Swaps in an antibody Fv against a Haloferuviridae endonuclease

The target is an endonuclease from unclassified Haloferuviridae, possibly one domain of it: MTDKANRVYHSWLQSLSQAGWNADKVDSIKFNHGSETAKHQHAKVATAHILRNAGYRIDTEVTHPERGEIDVIAIPTKESQEPFAVELETSPTPETTQDKLERYYDGTPFVECYVVNLSKVGTDVIEMRKDIQMQL

The starting heavy (HC) and light (LC) variable domains, each numbered sequentially: VH: QVHLEESGGGLVKPGGSLRLSCVASGFTFSDYWMSWIRQAPGKGLEWLSYINPDGSSMSNADSMKGRFTISRDNARSSLYLQVHSLRVEDTAVYYCARSNDEVLPPRGAFDHWGQGTLVTVSS VL: QSALTQPPSASGTPGQRVTISCSGSSSNIAISNVHWYQQLPGTAPKLLIYSNNKRPSGVPDRFSGSRSGTSASLAISGLRSEDEADYYCAAWDQYLNVYVFGTGTKVTVL

A model of the two together, with the target as the first chain:
Amino acid sequence: MTDKANRVYHSWLQSLSQAGWNADKVDSIKFNHGSETAKHQHAKVATAHILRNAGYRIDTEVTHPERGEIDVIAIPTKESQEPFAVELETSPTPETTQDKLERYYDGTPFVECYVVNLSKVGTDVIEMRKDIQMQL
Amino acid sequence: QVHLEESGGGLVKPGGSLRLSCVASGFTFSDYWMSWIRQAPGKGLEWLSYINPDGSSMSNADSMKGRFTISRDNARSSLYLQVHSLRVEDTAVYYCARSNDEVLPPRGAFDHWGQGTLVTVSS
Amino acid sequence: QSALTQPPSASGTPGQRVTISCSGSSSNIAISNVHWYQQLPGTAPKLLIYSNNKRPSGVPDRFSGSRSGTSASLAISGLRSEDEADYYCAAWDQYLNVYVFGTGTKVTVL
């Protein structure tokens, strides 16, 4: 990663931390102990790899003491980009998605939340990656 | 300079088929998601289909299901739309367009468009 | 096919500010970025605004965009005769899995 890309990345990490998000300072994939289904885990890894291939650095299971936990965040390495969240949900609705965006991200550096509908995602690894790519 | 040029339009009878082509230049075609969009005379824009950079994944609007097939040939920097079972309501100018995001396509904007090719479906 | 709702027309005199609304839903505008396209008479569409409020290179800063709730807005300040065109908003609809364009607004410069 170039010096410029590294400065952009760390500038966003600082902004997220100032807004209360506990992002790991390492581009990482984490699993939720005890409550995460295998499909959700696989989808998280596929999402993270898609975002890394797009030039983002990622973190997963990102917590906020008052707002909750985000499945995946994308942190830009380019000045023209802004951070966003990805939620992996079995049966999201437009209303519940909008409520989550307002509750979790309003007033923080995140400008978007992308929702991956897991009910439209297969369980085969190759198929899953394609299905998630089409939703991002 | 990015350039997209559509061809293959023309007059066709209902039930007929056409293959539309779009030749790209001035950018690395194989890095980009591509779409087809159409515009009926005097009407607005309608998105039809997109295809990912290597051509392995594609999606169509529900109204186009089964009649339209998008494909690409990266060696020729070309995008295609095969249209079957044409109806009068398919009369439109058909545009090819490049997504502005190389890897995250459905949410991106179309930053370059061709000039379009006219398909007229008439008895 | 679904469409985002725009007023069919808008007008102003040279130098005035014109705004164009774009109304969508919780499945598209509320959760997806909004883009705007300008279509001059007899030409292909051209990207005008992307990701709610960003201008591509070559688009003057008198064009601006915003998104709030299920709606978006395009503003043209300092209206010029060359701005006479059709304008379309667009967004991805996450539940229909389609890219949705607005109904279009014809801007007339008086």
């Amino acid at each position: 990663m170039t010096d410029k890309a590294n400065r952009v990345y760390h500038s966003w990490l600082q902004s997220l931390s100032q807004a209360g998000w506990n992002a790991d300072k390492v581009d990482s994939i984490k699993f939720n102990h005890g409550s995460e289904t295998a499909k959700h885990q696989h989808a998280k890894v596929a999402t993270a790899h898609i975002l890394r291939n797009a030039g983002y650095r990622i973190d997963t299971e990102v917590t906020h003491p008052e707002r909750g936990e985000i499945d995946v965040i994308a942190i830009p390495t380019k000045e023209s980009q802004e951070p966003f969240a990805v939620e992996l949900e079995t049966s999201p609705t437009p209303e519940t998605t909008q409520d989550k965006l307002e509750r979790y991200y309003d007033g923080t550096p995140f400008v978007e939340c992308y929702v991956v509908n897991l009910s439209k995602v297969g369980t085969d690894v190759i198929e899953m990656r394609k299905d998630i790519q089409m939703q991002l | 300079q990015v350039h997209l040029e559509e061809s293959g339009g023309g007059l066709v009878k209902p039930g007929g088929s056409l293959r539309l082509s779009c030749v790209a230049s001035g950018f690395t075609f194989s890095d980009y998601w591509m779409s087809w969009i159409r515009q009926a005379p005097g009407k607005g824009l309608e998105w039809l289909s997109y295809i990912n950079p290597d051509g392995s994944s594609m999606s169509n609007a529900d109204s186009m299901k089964g009649r339209f097939t998008i494909s690409r040939d990266n060696a020729r920097s070309s995008l295609y739309l095969q249209v079957h079972s044409l109806r009068v309501e398919d009369t439109a100018v058909y545009y090819c367009a490049r997504s502005n995001d190389e890897v995250l396509p459905p949410r991106g904007a179309f930053d370059h468009w061709g000039q379009g090719t006219l398909v007229t479906v008439s008895s | 096919q679904s469409a985002l709702t725009q007023p069919p027309s808008a007008s102003g005199t040279p130098g005035q500010r014109v705004t164009i609304s774009c109304s969508g839903s919780s499945s598209n505008i509320a959760i997806s970025n909004v883009h705007w396209y300008q279509q001059l008479p007899g030409t292909a569409p051209k990207l005008l605004i992307y990701s709610n409020n960003k201008r591509p290179s070559g688009v003057p800063d008198r064009f601006s965009g915003s998104r709030s709730g299920t709606s978006a807005s395009l503003a043209i300040s300092g209206l010029r005769s060359e701005d006479e065109a059709d304008y379309y908003c667009a967004a991805w609809d996450q539940y229909l899995n389609v890219y949705v364009f607005g109904t279009g607004t014809k801007v007339t410069v008086l």

Every structure and change in binding described here is predicted, not measured.

Trial 1. Threonine in place of HC Pro106, with glycine in place of LC Ala30, leaves a stronger predicted binder. In CDR-H3, the proline only grazes the target's Gln133, Met134 and Leu136. Threonine brings the backbone NH and hydroxyl that proline lacks, and hydrogen-bonds to the Leu136 backbone, while HC Arg107 releases target Gln135 and Leu136. Gly30, in CDR-L1, loosens the contact with target Gln98. Threonine looks the likelier contributor, but neither swap is isolated. Both enter the parent sequence, the best design so far.

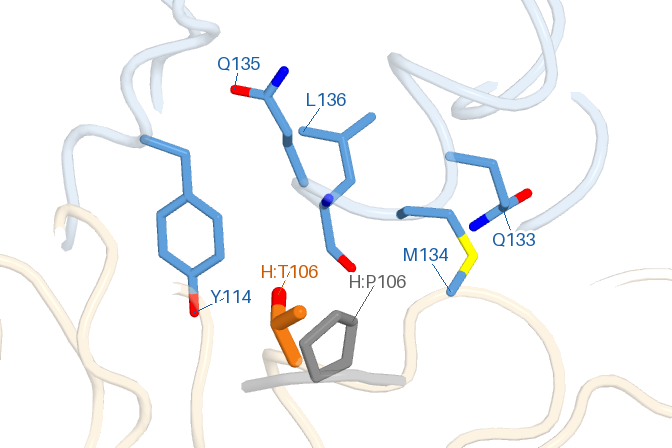
Threonine in place of HC Pro106 near target Gln133 to Leu136, with the old side chain gray, the new one orange and target residues blue. Only one of the repeated predictions is pictured each time, with dashes for its possible hydrogen bonds; some don't hold up in repeat predictions, and the text doesn't count them.

Trial 2. Given aspartate in place of HC Tyr50 and arginine in place of LC Ile31, predicted binding drops sharply. Tyr50, in CDR-H2, lies against target Met134 and hydrogen-bonds to its backbone, while Ile31 rests on target Thr97 and Leu101. Both swaps put charge into largely nonpolar contacts, so either could be responsible. The variant cannot be placed reliably.

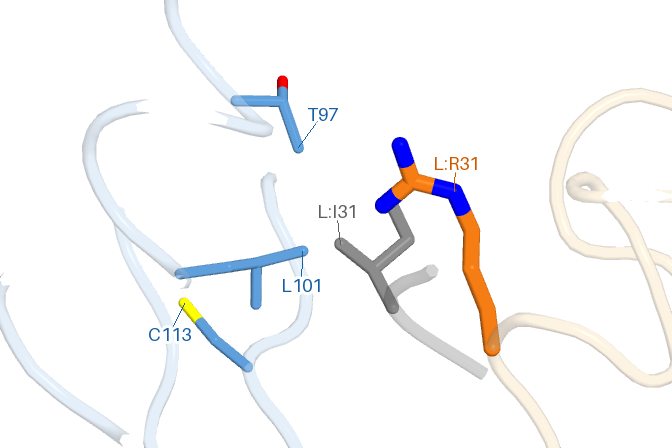
Arginine in place of LC Ile31, with target Thr97, Leu101 and Cys113.

Trial 3. Computed for tyrosine in place of both HC Leu104 and LC Gln94: much weaker binding. Leu104 occupies a hydrophobic patch of target Leu51, Ala54, Tyr56, Phe84 and Leu136, and Gln94, in CDR-L3, hydrogen-bonds to the target's Val115 backbone. A ring could crowd the first site or break the bond at the second, but there is no trustworthy model to decide.

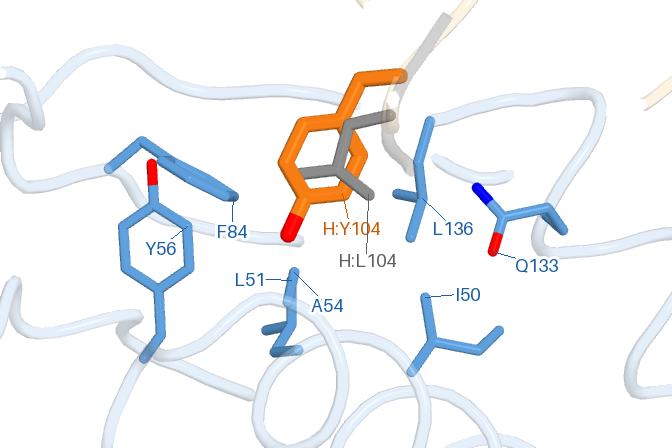
Tyrosine in place of HC Leu104, among target Leu51, Ala54, Tyr56, Phe84 and Leu136.

Trial 4. Aspartate in place of HC Val103 seems to help predicted binding greatly. It keeps valine's contact with target Ala54 and the backbone hydrogen bond to target Gln133, and adds a hydrogen bond to Asn53 on a target helix. HC Ser56 also reaches target Lys130, while LC Ser26 leaves target Pro94. This edge of the hydrophobic patch apparently suits a polar acceptor. Asp103 is kept.

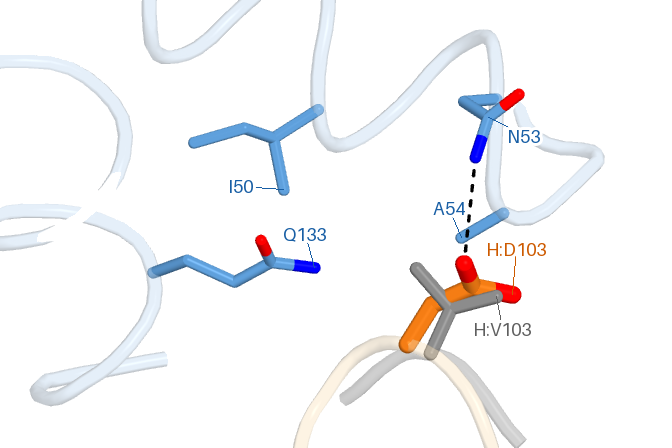
Aspartate in place of HC Val103, with target Asn53, Ala54 and Gln133.

Trial 5. Valine in place of HC Arg107 and aspartate in place of LC Ser32, when put into the parent sequence, shift predicted binding very unfavorably. Arg107 forms a salt bridge with target Glu112 and leans on target Phe84 and Tyr114, while Ser32 just brushes Glu112 and Tyr114. The variant's placement is uncertain, but removing a positive charge and adding a negative one beside a glutamate plausibly causes repulsion.

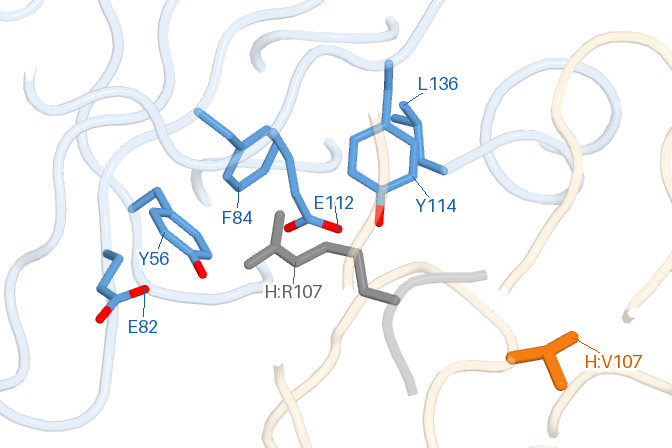
Valine in place of HC Arg107, laid onto the parent's pose, near target Phe84, Glu112 and Tyr114.

Trial 6. Isoleucine in place of LC Asn33 leaves an about equally good predicted binder. This CDR-L1 residue stays against target Glu112 but loses its hydrogen bonds to it. They seem to add little, or the nonpolar contact compensates. Asn33 stays.

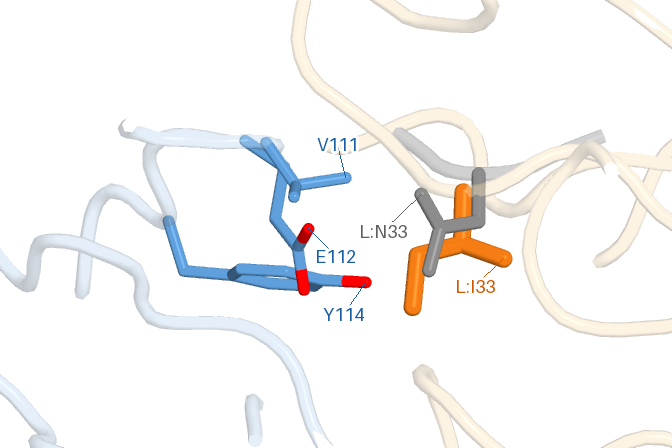
Isoleucine in place of LC Asn33, with target Val111, Glu112 and Tyr114.

Trial 7. With tryptophan in place of HC Tyr50 and phenylalanine in place of HC Pro105, predicted binding drops steeply. Tryptophan lacks the hydroxyl that Tyr50 can offer the target's Met134 backbone. Phenylalanine replaces a compact, loop-stiffening residue that sits against target Gln133 and Leu136. Either ring may be too large, but no dependable complex emerges to show which.

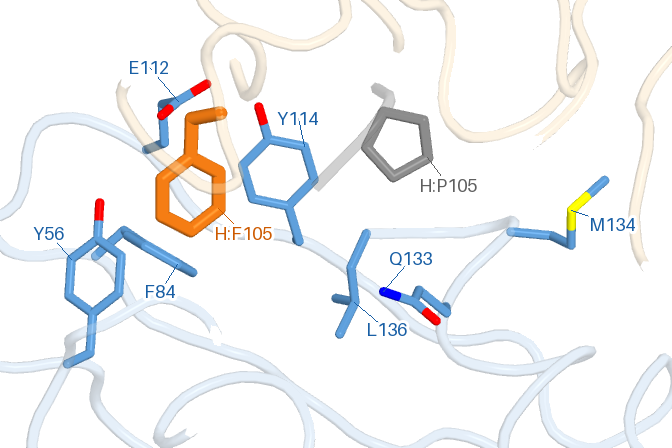
Phenylalanine in place of HC Pro105, laid onto the parent's pose, near target Gln133, Met134 and Leu136.

Trial 8. Computed for arginine in place of LC Ser32: tighter binding. Where serine scarcely reaches, arginine forms a salt bridge with target Glu112 and lies along target Tyr114, hydrogen-bonding to it. Its length and flat, charged tip suit an acid beside an aromatic ring. Other contacts shift too: LC Ile31 settles against target Cys113, and HC Ser56 loses target Lys130. Arg32 joins the parent sequence.

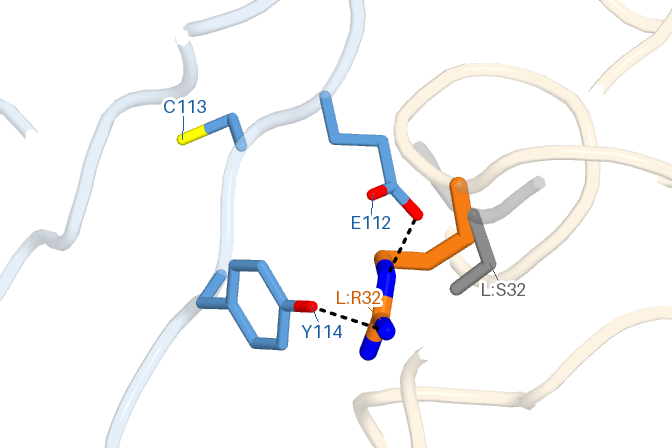
Arginine in place of LC Ser32, with target Glu112, Cys113 and Tyr114.

Trial 9. Alanine in place of HC Met58, with serine in place of LC Arg32, seems to hurt predicted binding. Position 58, in CDR-H2, only skims target Met134 with either side chain. Serine gives up the salt bridge to target Glu112 and the hold on target Tyr114. That reverses trial 8 and probably explains the loss.

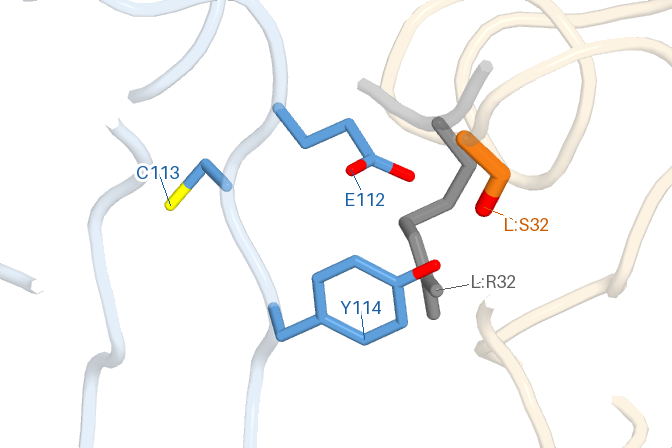
Serine in place of LC Arg32, with target Glu112, Cys113 and Tyr114.

Trial 10. Threonine in place of LC Arg32, when put into the parent sequence, shifts predicted binding unfavorably. It still meets target Tyr114, but the hydrogen bond and the salt bridge to target Glu112 go, and LC Ile31 slips off target Cys113. Touching the ring is apparently not enough.

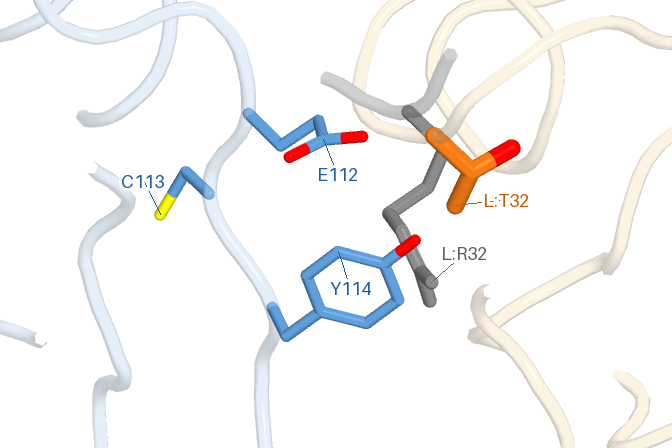
Threonine in place of LC Arg32, with target Glu112, Cys113 and Tyr114.

Trial 11. Glycine in place of HC Ser59 leaves a binder predicted to be about as good. Both residues sit at the rim, hardly reaching target Met134, so the hydroxyl seems dispensable. Ser59 stays.

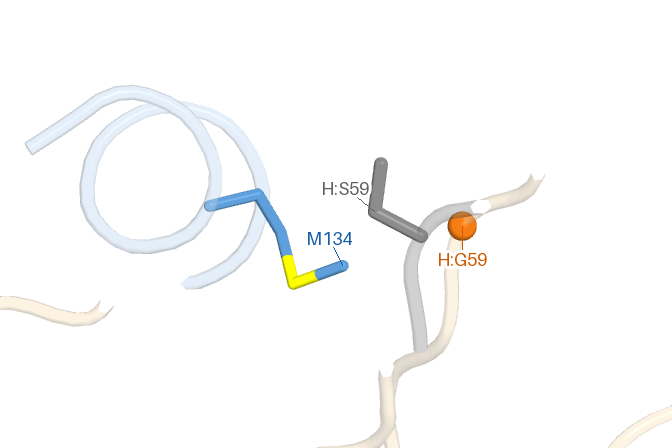
Glycine in place of HC Ser59, near target Met134.

Trial 12. Given tryptophan in place of HC Met58, predicted binding stays roughly level. The indole makes only the same glancing contact with target Met134, so its extra surface apparently goes unused. Met58 remains.

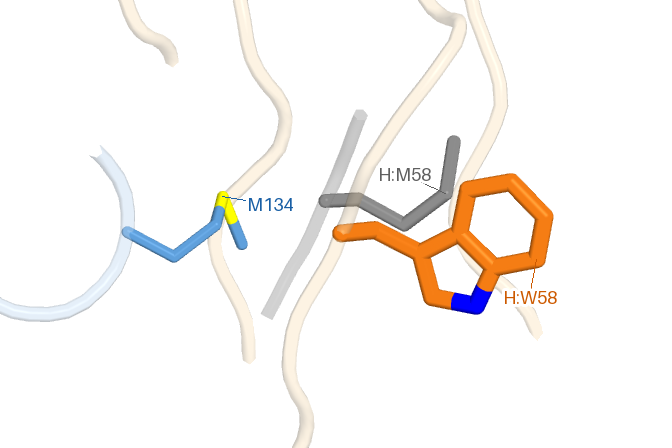
Tryptophan in place of HC Met58, near target Met134.

Trial 13. Computed for lysine in place of LC Arg32: weaker binding. Lysine keeps the positive charge and lies against target Tyr114, yet makes neither the hydrogen bond to it nor the salt bridge to target Glu112. The site seems to need the guanidinium's reach and spread of donors as well as its charge.

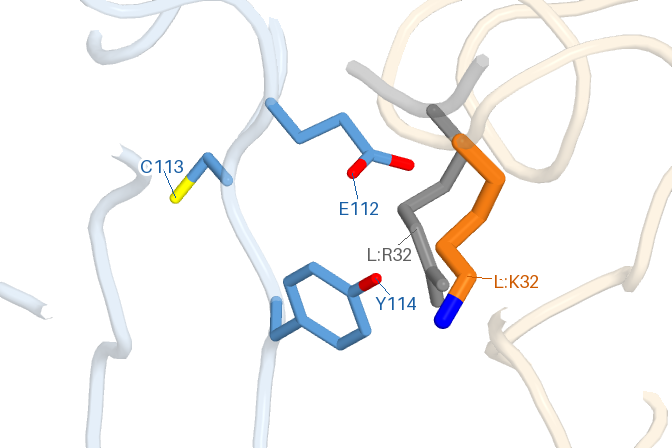
Lysine in place of LC Arg32, with target Glu112, Cys113 and Tyr114.

Trial 14. Phenylalanine in place of HC Met58 seems to do little to predicted binding. Like methionine and tryptophan, it stays at the fringe of target Met134. The parent sequence is unchanged.

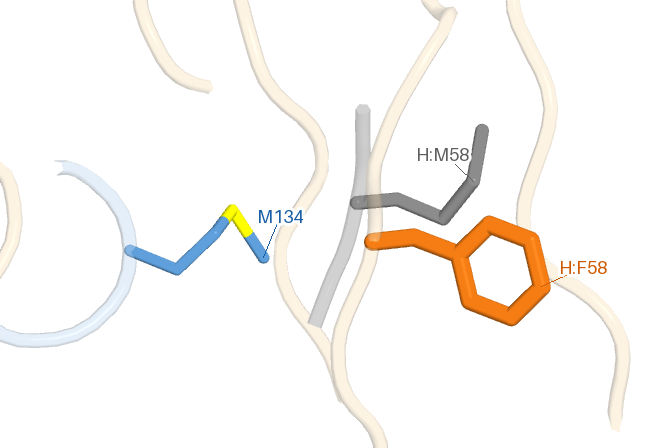
Phenylalanine in place of HC Met58, near target Met134.

Trial 15. Serine in place of both HC Arg107 and LC Ile31, when put into the parent sequence, shifts predicted binding favorably. Ser107 gives up target Tyr56 and Tyr114 and trades the salt bridge with target Glu112 for a hydrogen bond. Ser31 loses target Thr97, keeps Leu101 and the backbone pairing with Cys113, and gains a backbone hydrogen bond to Tyr105. HC Thr106 and LC Gln94 also gain bonds to the target backbone, at Gln135 and Cys113 respectively. Smaller side chains may let the loops seat better, with LC Arg32 already pairing with Glu112, but the credit cannot be divided. Both are kept.

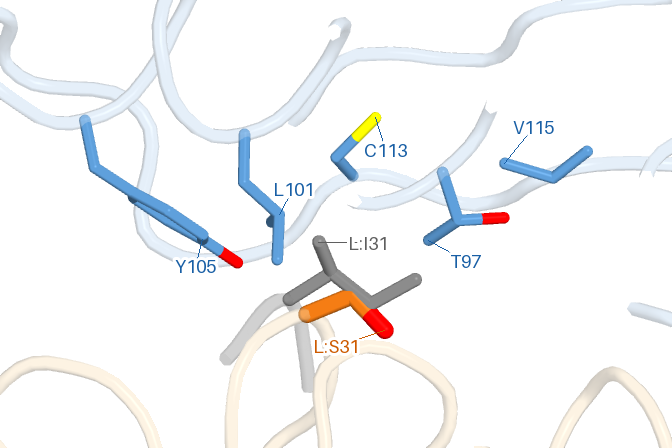
Serine in place of LC Ile31, with target Thr97, Leu101, Tyr105 and Cys113.

Trial 16. Arginine in place of LC Gly30 leaves an about equally good predicted binder. It rests on target Leu101, which glycine hardly reaches, but LC Arg32 loses its hydrogen bond to target Tyr114. The two effects may cancel, and Gly30 stays.

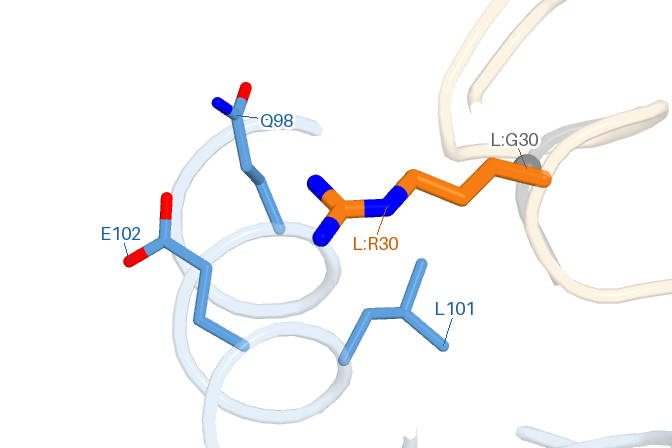
Arginine in place of LC Gly30, with target Gln98, Leu101 and Glu102.

The best design comes from trial 15 and is predicted to bind far better than the start, with a confidently modelled interface. It carries HC Asp103, Thr106 and Ser107, and LC Gly30, Ser31 and Arg32: VH: QVHLEESGGGLVKPGGSLRLSCVASGFTFSDYWMSWIRQAPGKGLEWLSYINPDGSSMSNADSMKGRFTISRDNARSSLYLQVHSLRVEDTAVYYCARSNDEDLPTSGAFDHWGQGTLVTVSS VL: QSALTQPPSASGTPGQRVTISCSGSSSNIGSRNVHWYQQLPGTAPKLLIYSNNKRPSGVPDRFSGSRSGTSASLAISGLRSEDEADYYCAAWDQYLNVYVFGTGTKVTVL

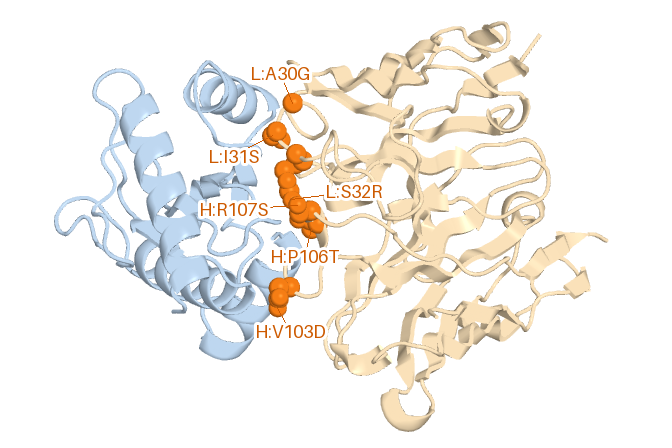
The final complex, with the target pale blue, the binder pale orange and side chains that differ from the start as orange spheres.

On the heavy chain, the predictions favor leucine at HC 104 against target Ala54, Phe84 and Leu136, with HC Trp33 and Tyr50 covering target Met134 and threonine at HC 106 bonding to the target backbone at Gln135 and Leu136. Aspartate at HC 103 gives the largest predicted gain from a single swap, although its bond to target Asn53 is absent from the final model and may not be the whole explanation.

On the light chain, they favor arginine at LC 32, spanning target Glu112 and Tyr114, over serine, threonine or lysine. With that arginine present, they favor serines at HC 107 and LC 31 as a pair. LC Ser31 and Gln94 hydrogen-bond to the backbone of the target strand from Cys113 to Val115.

The swaps tried singly at HC 58, HC 59, LC 30 and LC 33 make little predicted difference. The predictions argue against larger rings at HC 50, 104 and 105 or LC 94, charge at HC 50 or LC 31, and an acid at LC 32 alongside valine at HC 107, though each of these warnings rests on paired swaps.